User: The target is a type II toxin-antitoxin system VapC family toxin from Arcobacteraceae.

Target sequence: MIYLDTNILVYAFCKNVDDEIQKQKAQEILKESIISKQLVLSEISLYEFAFICKKLEEELEVINDNIDFLSRYIKNKKIYSEVLQFIKKEKSYKQSFDSYHIVFANSFKCNKLVTFDKGFKNFIKSSKTNIEIIQ

Starting minibinder: MTEKEREMKEERLNFLISILREIIDPRKGKVIKEYDEEVAREVWEAFKKVYRRMGKTLPENFEEFVINFRDVVEERQ

Predicted starting complex, target first:
Amino acid sequence: MIYLDTNILVYAFCKNVDDEIQKQKAQEILKESIISKQLVLSEISLYEFAFICKKLEEELEVINDNIDFLSRYIKNKKIYSEVLQFIKKEKSYKQSFDSYHIVFANSFKCNKLVTFDKGFKNFIKSSKTNIEIIQ
Amino acid sequence: MTEKEREMKEERLNFLISILREIIDPRKGKVIKEYDEEVAREVWEAFKKVYRRMGKTLPENFEEFVINFRDVVEERQ
């Protein structure tokens, strides 16, 4: 299974993005994950996706269609205690749901977590799931 | 529908069709043997929803869509 960070979803689906090369890479990894049936998402991923798409001024009907499409890949699991344990042990500063994404990917034994965010470098040693930071 | 809305819907359609192009052979009008037809059906449902909102028509069933997939690809060039 492959867990995609929210920024992959944003670049793949949103028109108002600032890097066409990252858009192409995001589309390729998302497409491969869908075709191979390995894509895993969390509800937090979709909440972040919806927020960011609105901030980018994407058209609401298109945002909602993308949410509906991506919803079929959501998996649910109670991980709040594992997330809190991760936060308590992790010394690195965290500004987003990075701890949640790492623990979620681990809880489903994902082969990798894919992101554009270089901030995930701080968690490579503490993550059981392979973190693939792409450029 | 505004021009901005049309452009965003076209961008979404372009991505969805790029998925279908990898799993449907337009020359043979068939899903490629190595791929799961269910993936093609799921992407087709998403494509169909957006396409119809743009006032365009598609075949009612997936099998007819796959047979005529070459026409859909050519229309979008």

Expert: Every structure and binding outcome here is computed rather than measured.

User: Explain whether the binder's I19L/R53E mutant gains or loses affinity compared with the start.

Expert: It loses predicted affinity, so the start remains the baseline. In helix 1, L19 keeps target K31 and I35 and adds I34. In helix 2, E53 replaces salt bridges to target E61 and D65 with like-charge encounters. Either substitution could be responsible.

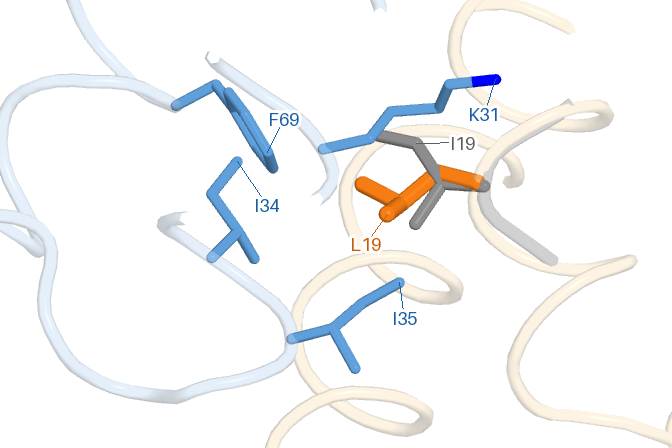
I19L, old side chain gray and new orange, with target K31, I34, I35 and F69 in blue. Throughout, dashed lines are the polar contacts of just the one model drawn; the text goes by what most predictions agree on, which may be fewer bonds.

User: Tell me whether K4Y with E22Y, both in helix 1, affects binding.

Expert: It seems to: predicted binding weakens. Y4 gains hydrogen bonds to target N16 and the E57 backbone, but Y22 gives up the salt bridge and packing with target K31, which may matter more.

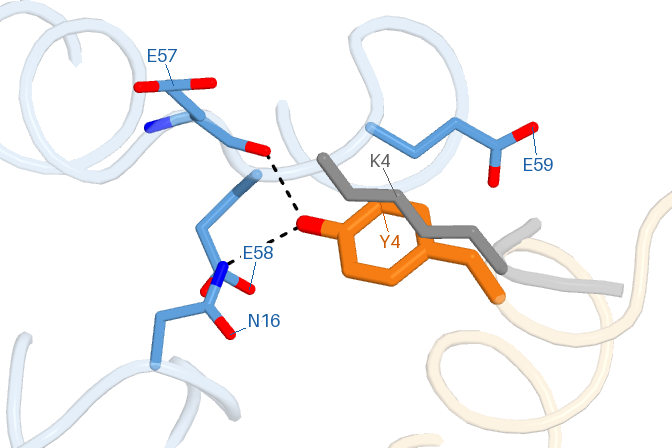
K4Y with target N16, E57, E58 and E59.

User: Hypothetically, would I19V with K49E make binding worse or better?

Expert: Worse, by prediction. The smaller V19 still meets target K31 and I35, while charge reversal at helix 2 position 49 removes salt bridges to target D65 and D68, a plausible cost.

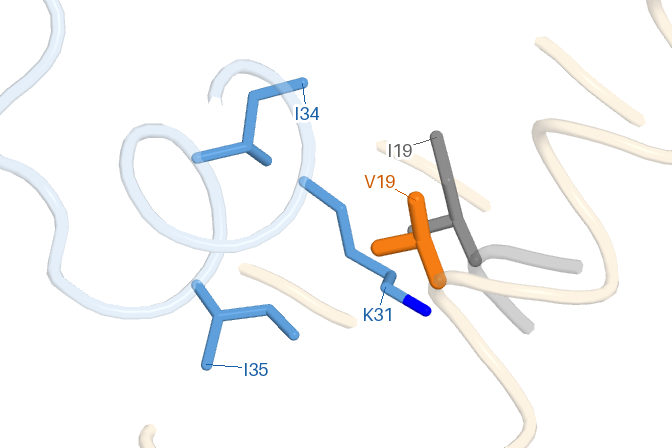
I19V with target K31, I34 and I35.

User: Does the K4V/I19L mutant hold the target more tightly?

Expert: Seemingly not; its modelled grip loosens. K4 only grazes target E57, and V4 has no lasting partner. L19 again reaches target I34, while binder E22 stops packing against target K31, so leucine may unsettle the neighbouring fit.

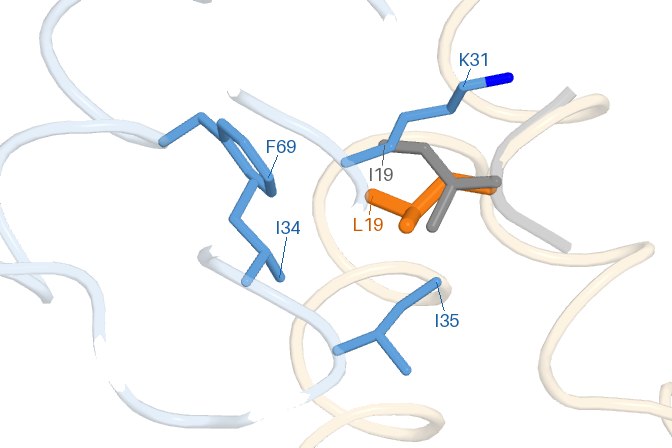
I19L with target K31, I34, I35 and F69.

User: Can K9L/I19V/K49R out-bind the baseline?

Expert: No, it is predicted to fall short. V19 keeps its partners, but L9 in helix 1 loses the salt bridge to target E61, and R49, though still positive, loses those to target D65 and D68. Weaker charge pairing may contribute.

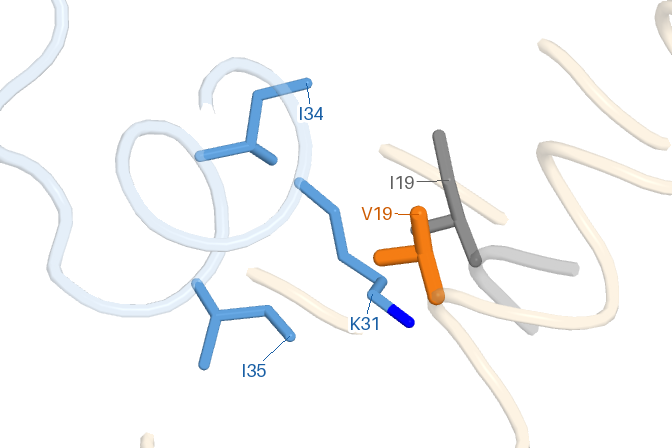
I19V beside target K31, I34 and I35.

User: Would S18E in helix 1 disrupt binding?

Expert: Yes, predicted binding suffers. Serine and glutamate both merely brush target K31, so the contacts don't explain why.

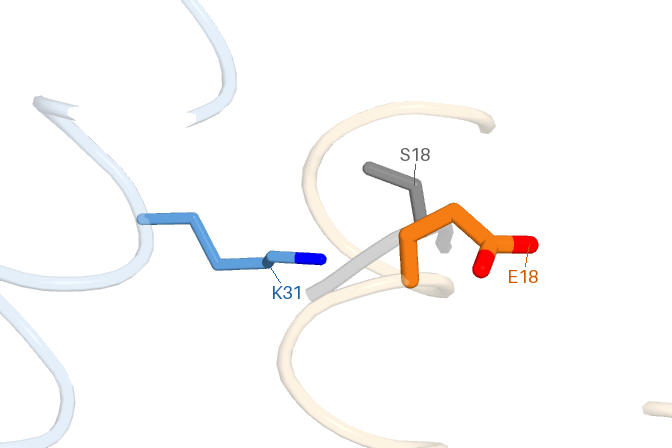
S18E with target K31.

User: Does E5S/E22K/E42R gain or lose affinity?

Expert: Neither; predicted affinity is about the same, and the baseline stays. In helix 1, S5 turns a like-charge encounter with target E59 into a hydrogen bond, while K22 loses the salt bridge to target K31. In helix 2, R42 puts positive charge against target R72. These effects may cancel.

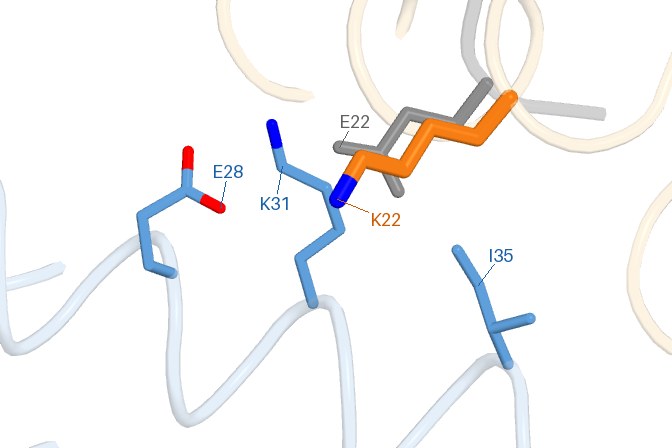
E22K with target E28, K31 and I35.

User: Tell me whether R12L/E22S/R53E affects binding.

Expert: It seems to: predicted binding improves, making this the baseline. In helix 1, L12 trades arginine's hydrogen bonds to target N66 and the D65 backbone for nonpolar contact with F13. S22 hydrogen-bonds to target K31 and removes a negative charge near E28. These changes may outweigh E53's lost salt bridges, though none is tested alone.

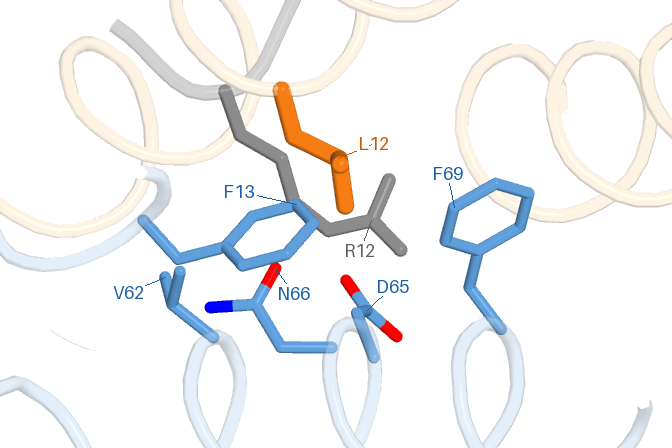
R12L with target F13, V62, D65, N66 and F69.

User: Would L12I/I23N/D36Q make binding worse or better?

Expert: Far worse in the prediction, which finds no reliable placement. In the baseline, L12 touches target F13, I23 in helix 1 touches target I35, and loop residue D36 forms a salt bridge with target K37. Disturbing any of these could contribute.

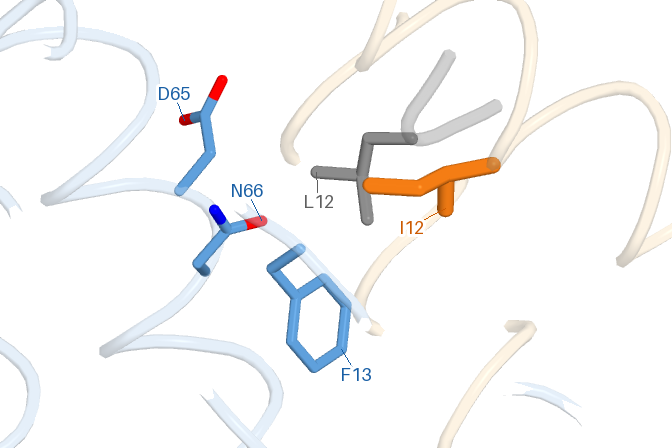
L12I, overlaid on the baseline pose, with target F13, D65 and N66.

User: Does E5Y/I19Y/E42D hold on more tightly?

Expert: Seemingly not; its predicted grip loosens greatly, and the binding arrangement becomes uncertain. Tyrosine may be too bulky where I19 meets target K31 and I35, but the substitutions facing target E59 and R72 could also matter.

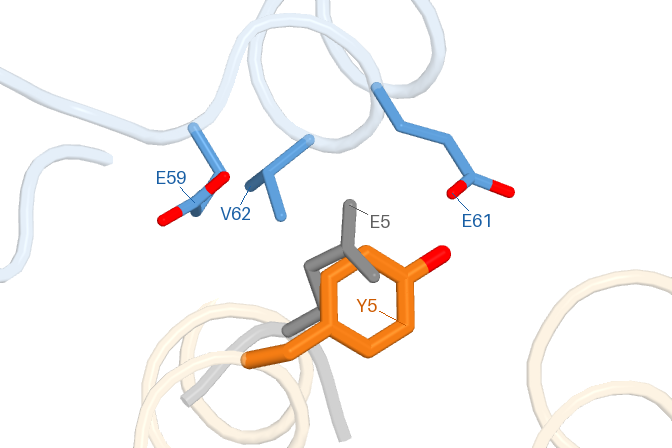
E5Y with target E59, E61 and V62.

User: Can I19L alone out-bind the baseline?

Expert: No, it falls short in the model. L19 adds target I34, but binder S18 and S22 lose their hydrogen bonds to target K31. Isoleucine's shape appears to suit this spot, consistent with every earlier mutant that replaces it.

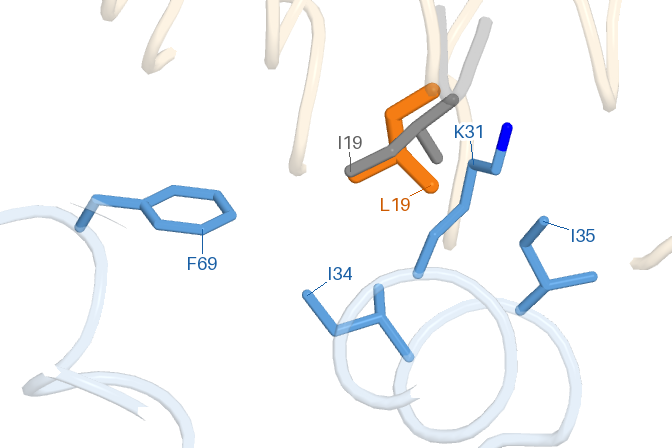
I19L among target K31, I34, I35 and F69.

User: Would V39W in helix 2 disrupt binding?

Expert: Yes, predicted binding is severely disrupted, with no dependable pose. V39 rests against target I34 and K37, where a large indole ring probably cannot fit.

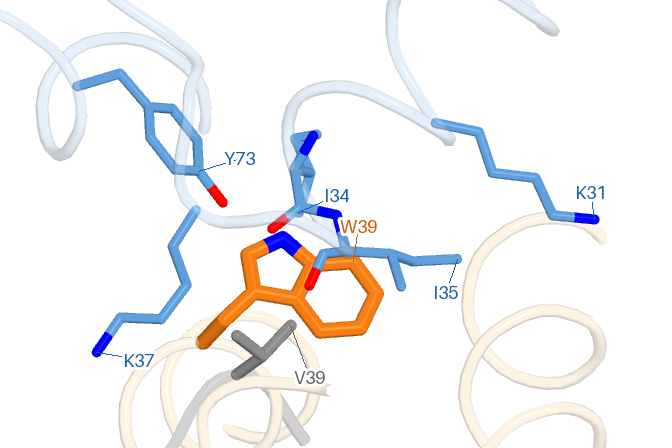
V39W, overlaid on the baseline pose, with target K31, I34, I35, K37 and Y73.

User: Explain whether K9R/I23M gains or loses affinity.

Expert: It loses computed affinity. R9 keeps the baseline's salt bridge to target D65, and M23 still touches target I35. However, binder K49 loses its own bridge to target D65, a possible indirect cost.

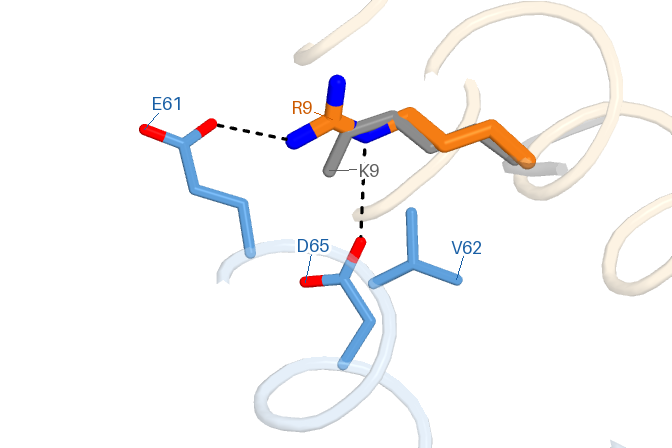
K9R with target E61, V62 and D65.

User: Does M8D with V73A affect binding?

Expert: It seems to: modelled binding weakens. In helix 1, M8 lies against target K15, E58, E59 and V62. D8 forms a salt bridge with target K15 but sheds most of that packing and brings negative charge near E58, probably a poor trade. Position 73 in helix 3 makes no stable target contact either way.

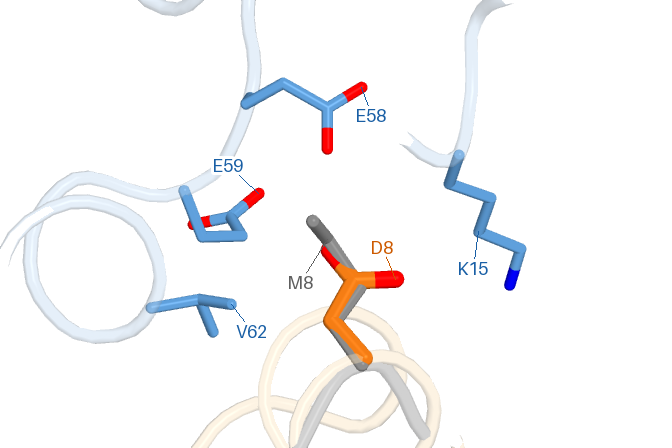
M8D with target K15, E58, E59 and V62.

User: Hypothetically, would D36K make binding worse or better?

Expert: Far worse, by prediction. The loop loses its salt bridge and packing with target K37, and the new lysine finds no steady partner. As this is the only substitution, that charge pair looks important.

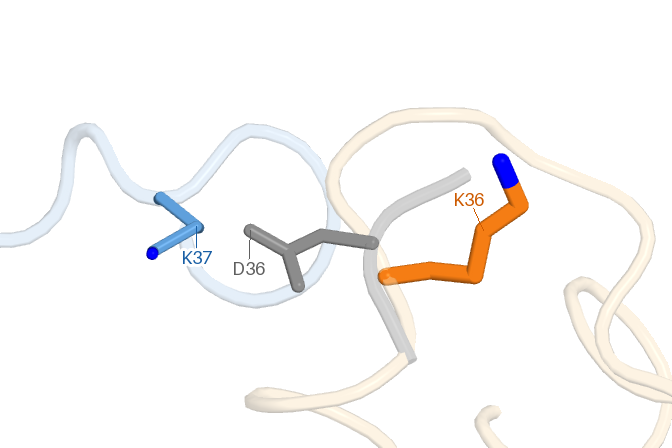
D36K with target K37.

User: Does L16M/E42V hold the target more tightly?

Expert: Seemingly yes, in the model, and it becomes the baseline. M16 in helix 1 keeps target F69, while V42 keeps target R72 and adds Y73. Binder F15 also reaches target F69, and binder I19 reaches target I34. Broader hydrophobic packing may explain the gain, though neither substitution is isolated.

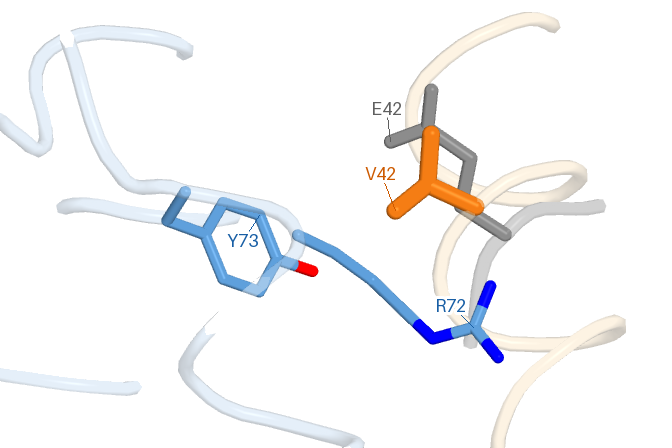
E42V with target R72 and Y73.

User: Can E11P in helix 1 out-bind the baseline?

Expert: Yes, it is predicted to, and it is carried forward. Neither side chain touches the target steadily. Binder M8 regains target E59, binder L12 reaches target F69, and binder S18 adds a hydrogen bond to target K31, while contacts with target K15 fade. Proline may bend the helix and reseat it.

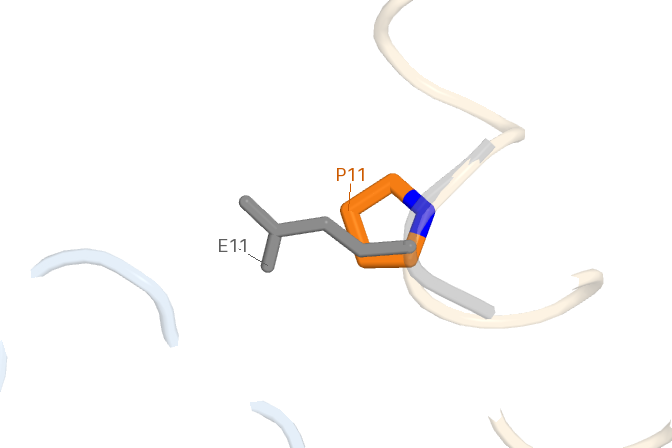
E11P, with no target residue near enough to draw.

User: Which design is best overall?

Expert: The one carrying E11P, R12L, L16M, E22S, E42V and R53E, with a confident modelled interface and far better predicted binding than the start.

Final sequence: MTEKEREMKEPLLNFMISILRSIIDPRKGKVIKEYDEEVARVVWEAFKKVYREMGKTLPENFEEFVINFRDVVEERQ

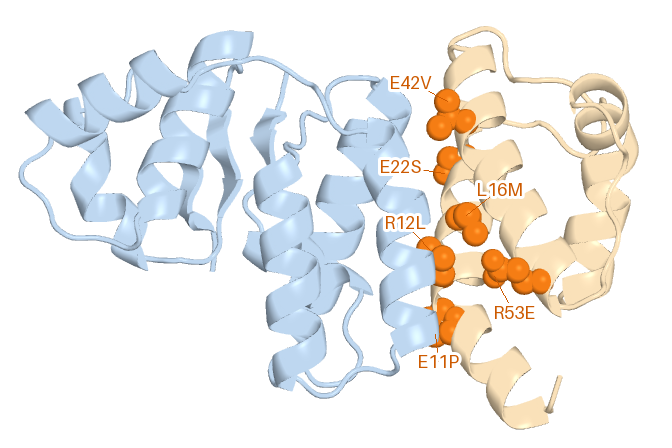
The final complex, target pale blue and binder pale orange, with substituted side chains as orange spheres.

User: What does this target want from a binder?

Expert: The predictions favor a hydrophobic centre: binder L12, F15 and M16 around target F13 and F69, binder I19, I23 and V39 around target I34 and I35, and binder V42 against target R72 and Y73.

At the edges, they favor an acidic binder D36 facing target K37, small hydrogen-bonding serines at binder 18 and 22 beside target K31, and lysines at binder 9 and 49 facing target E61, D65 and D68. They also favor proline at binder 11 and retaining M8. Binder E53 is tolerated, with no evidence that it helps.

In the binder, they argue against reversing the charge at 36, tryptophan at 39, glutamate at 18 and replacing I19, even with leucine.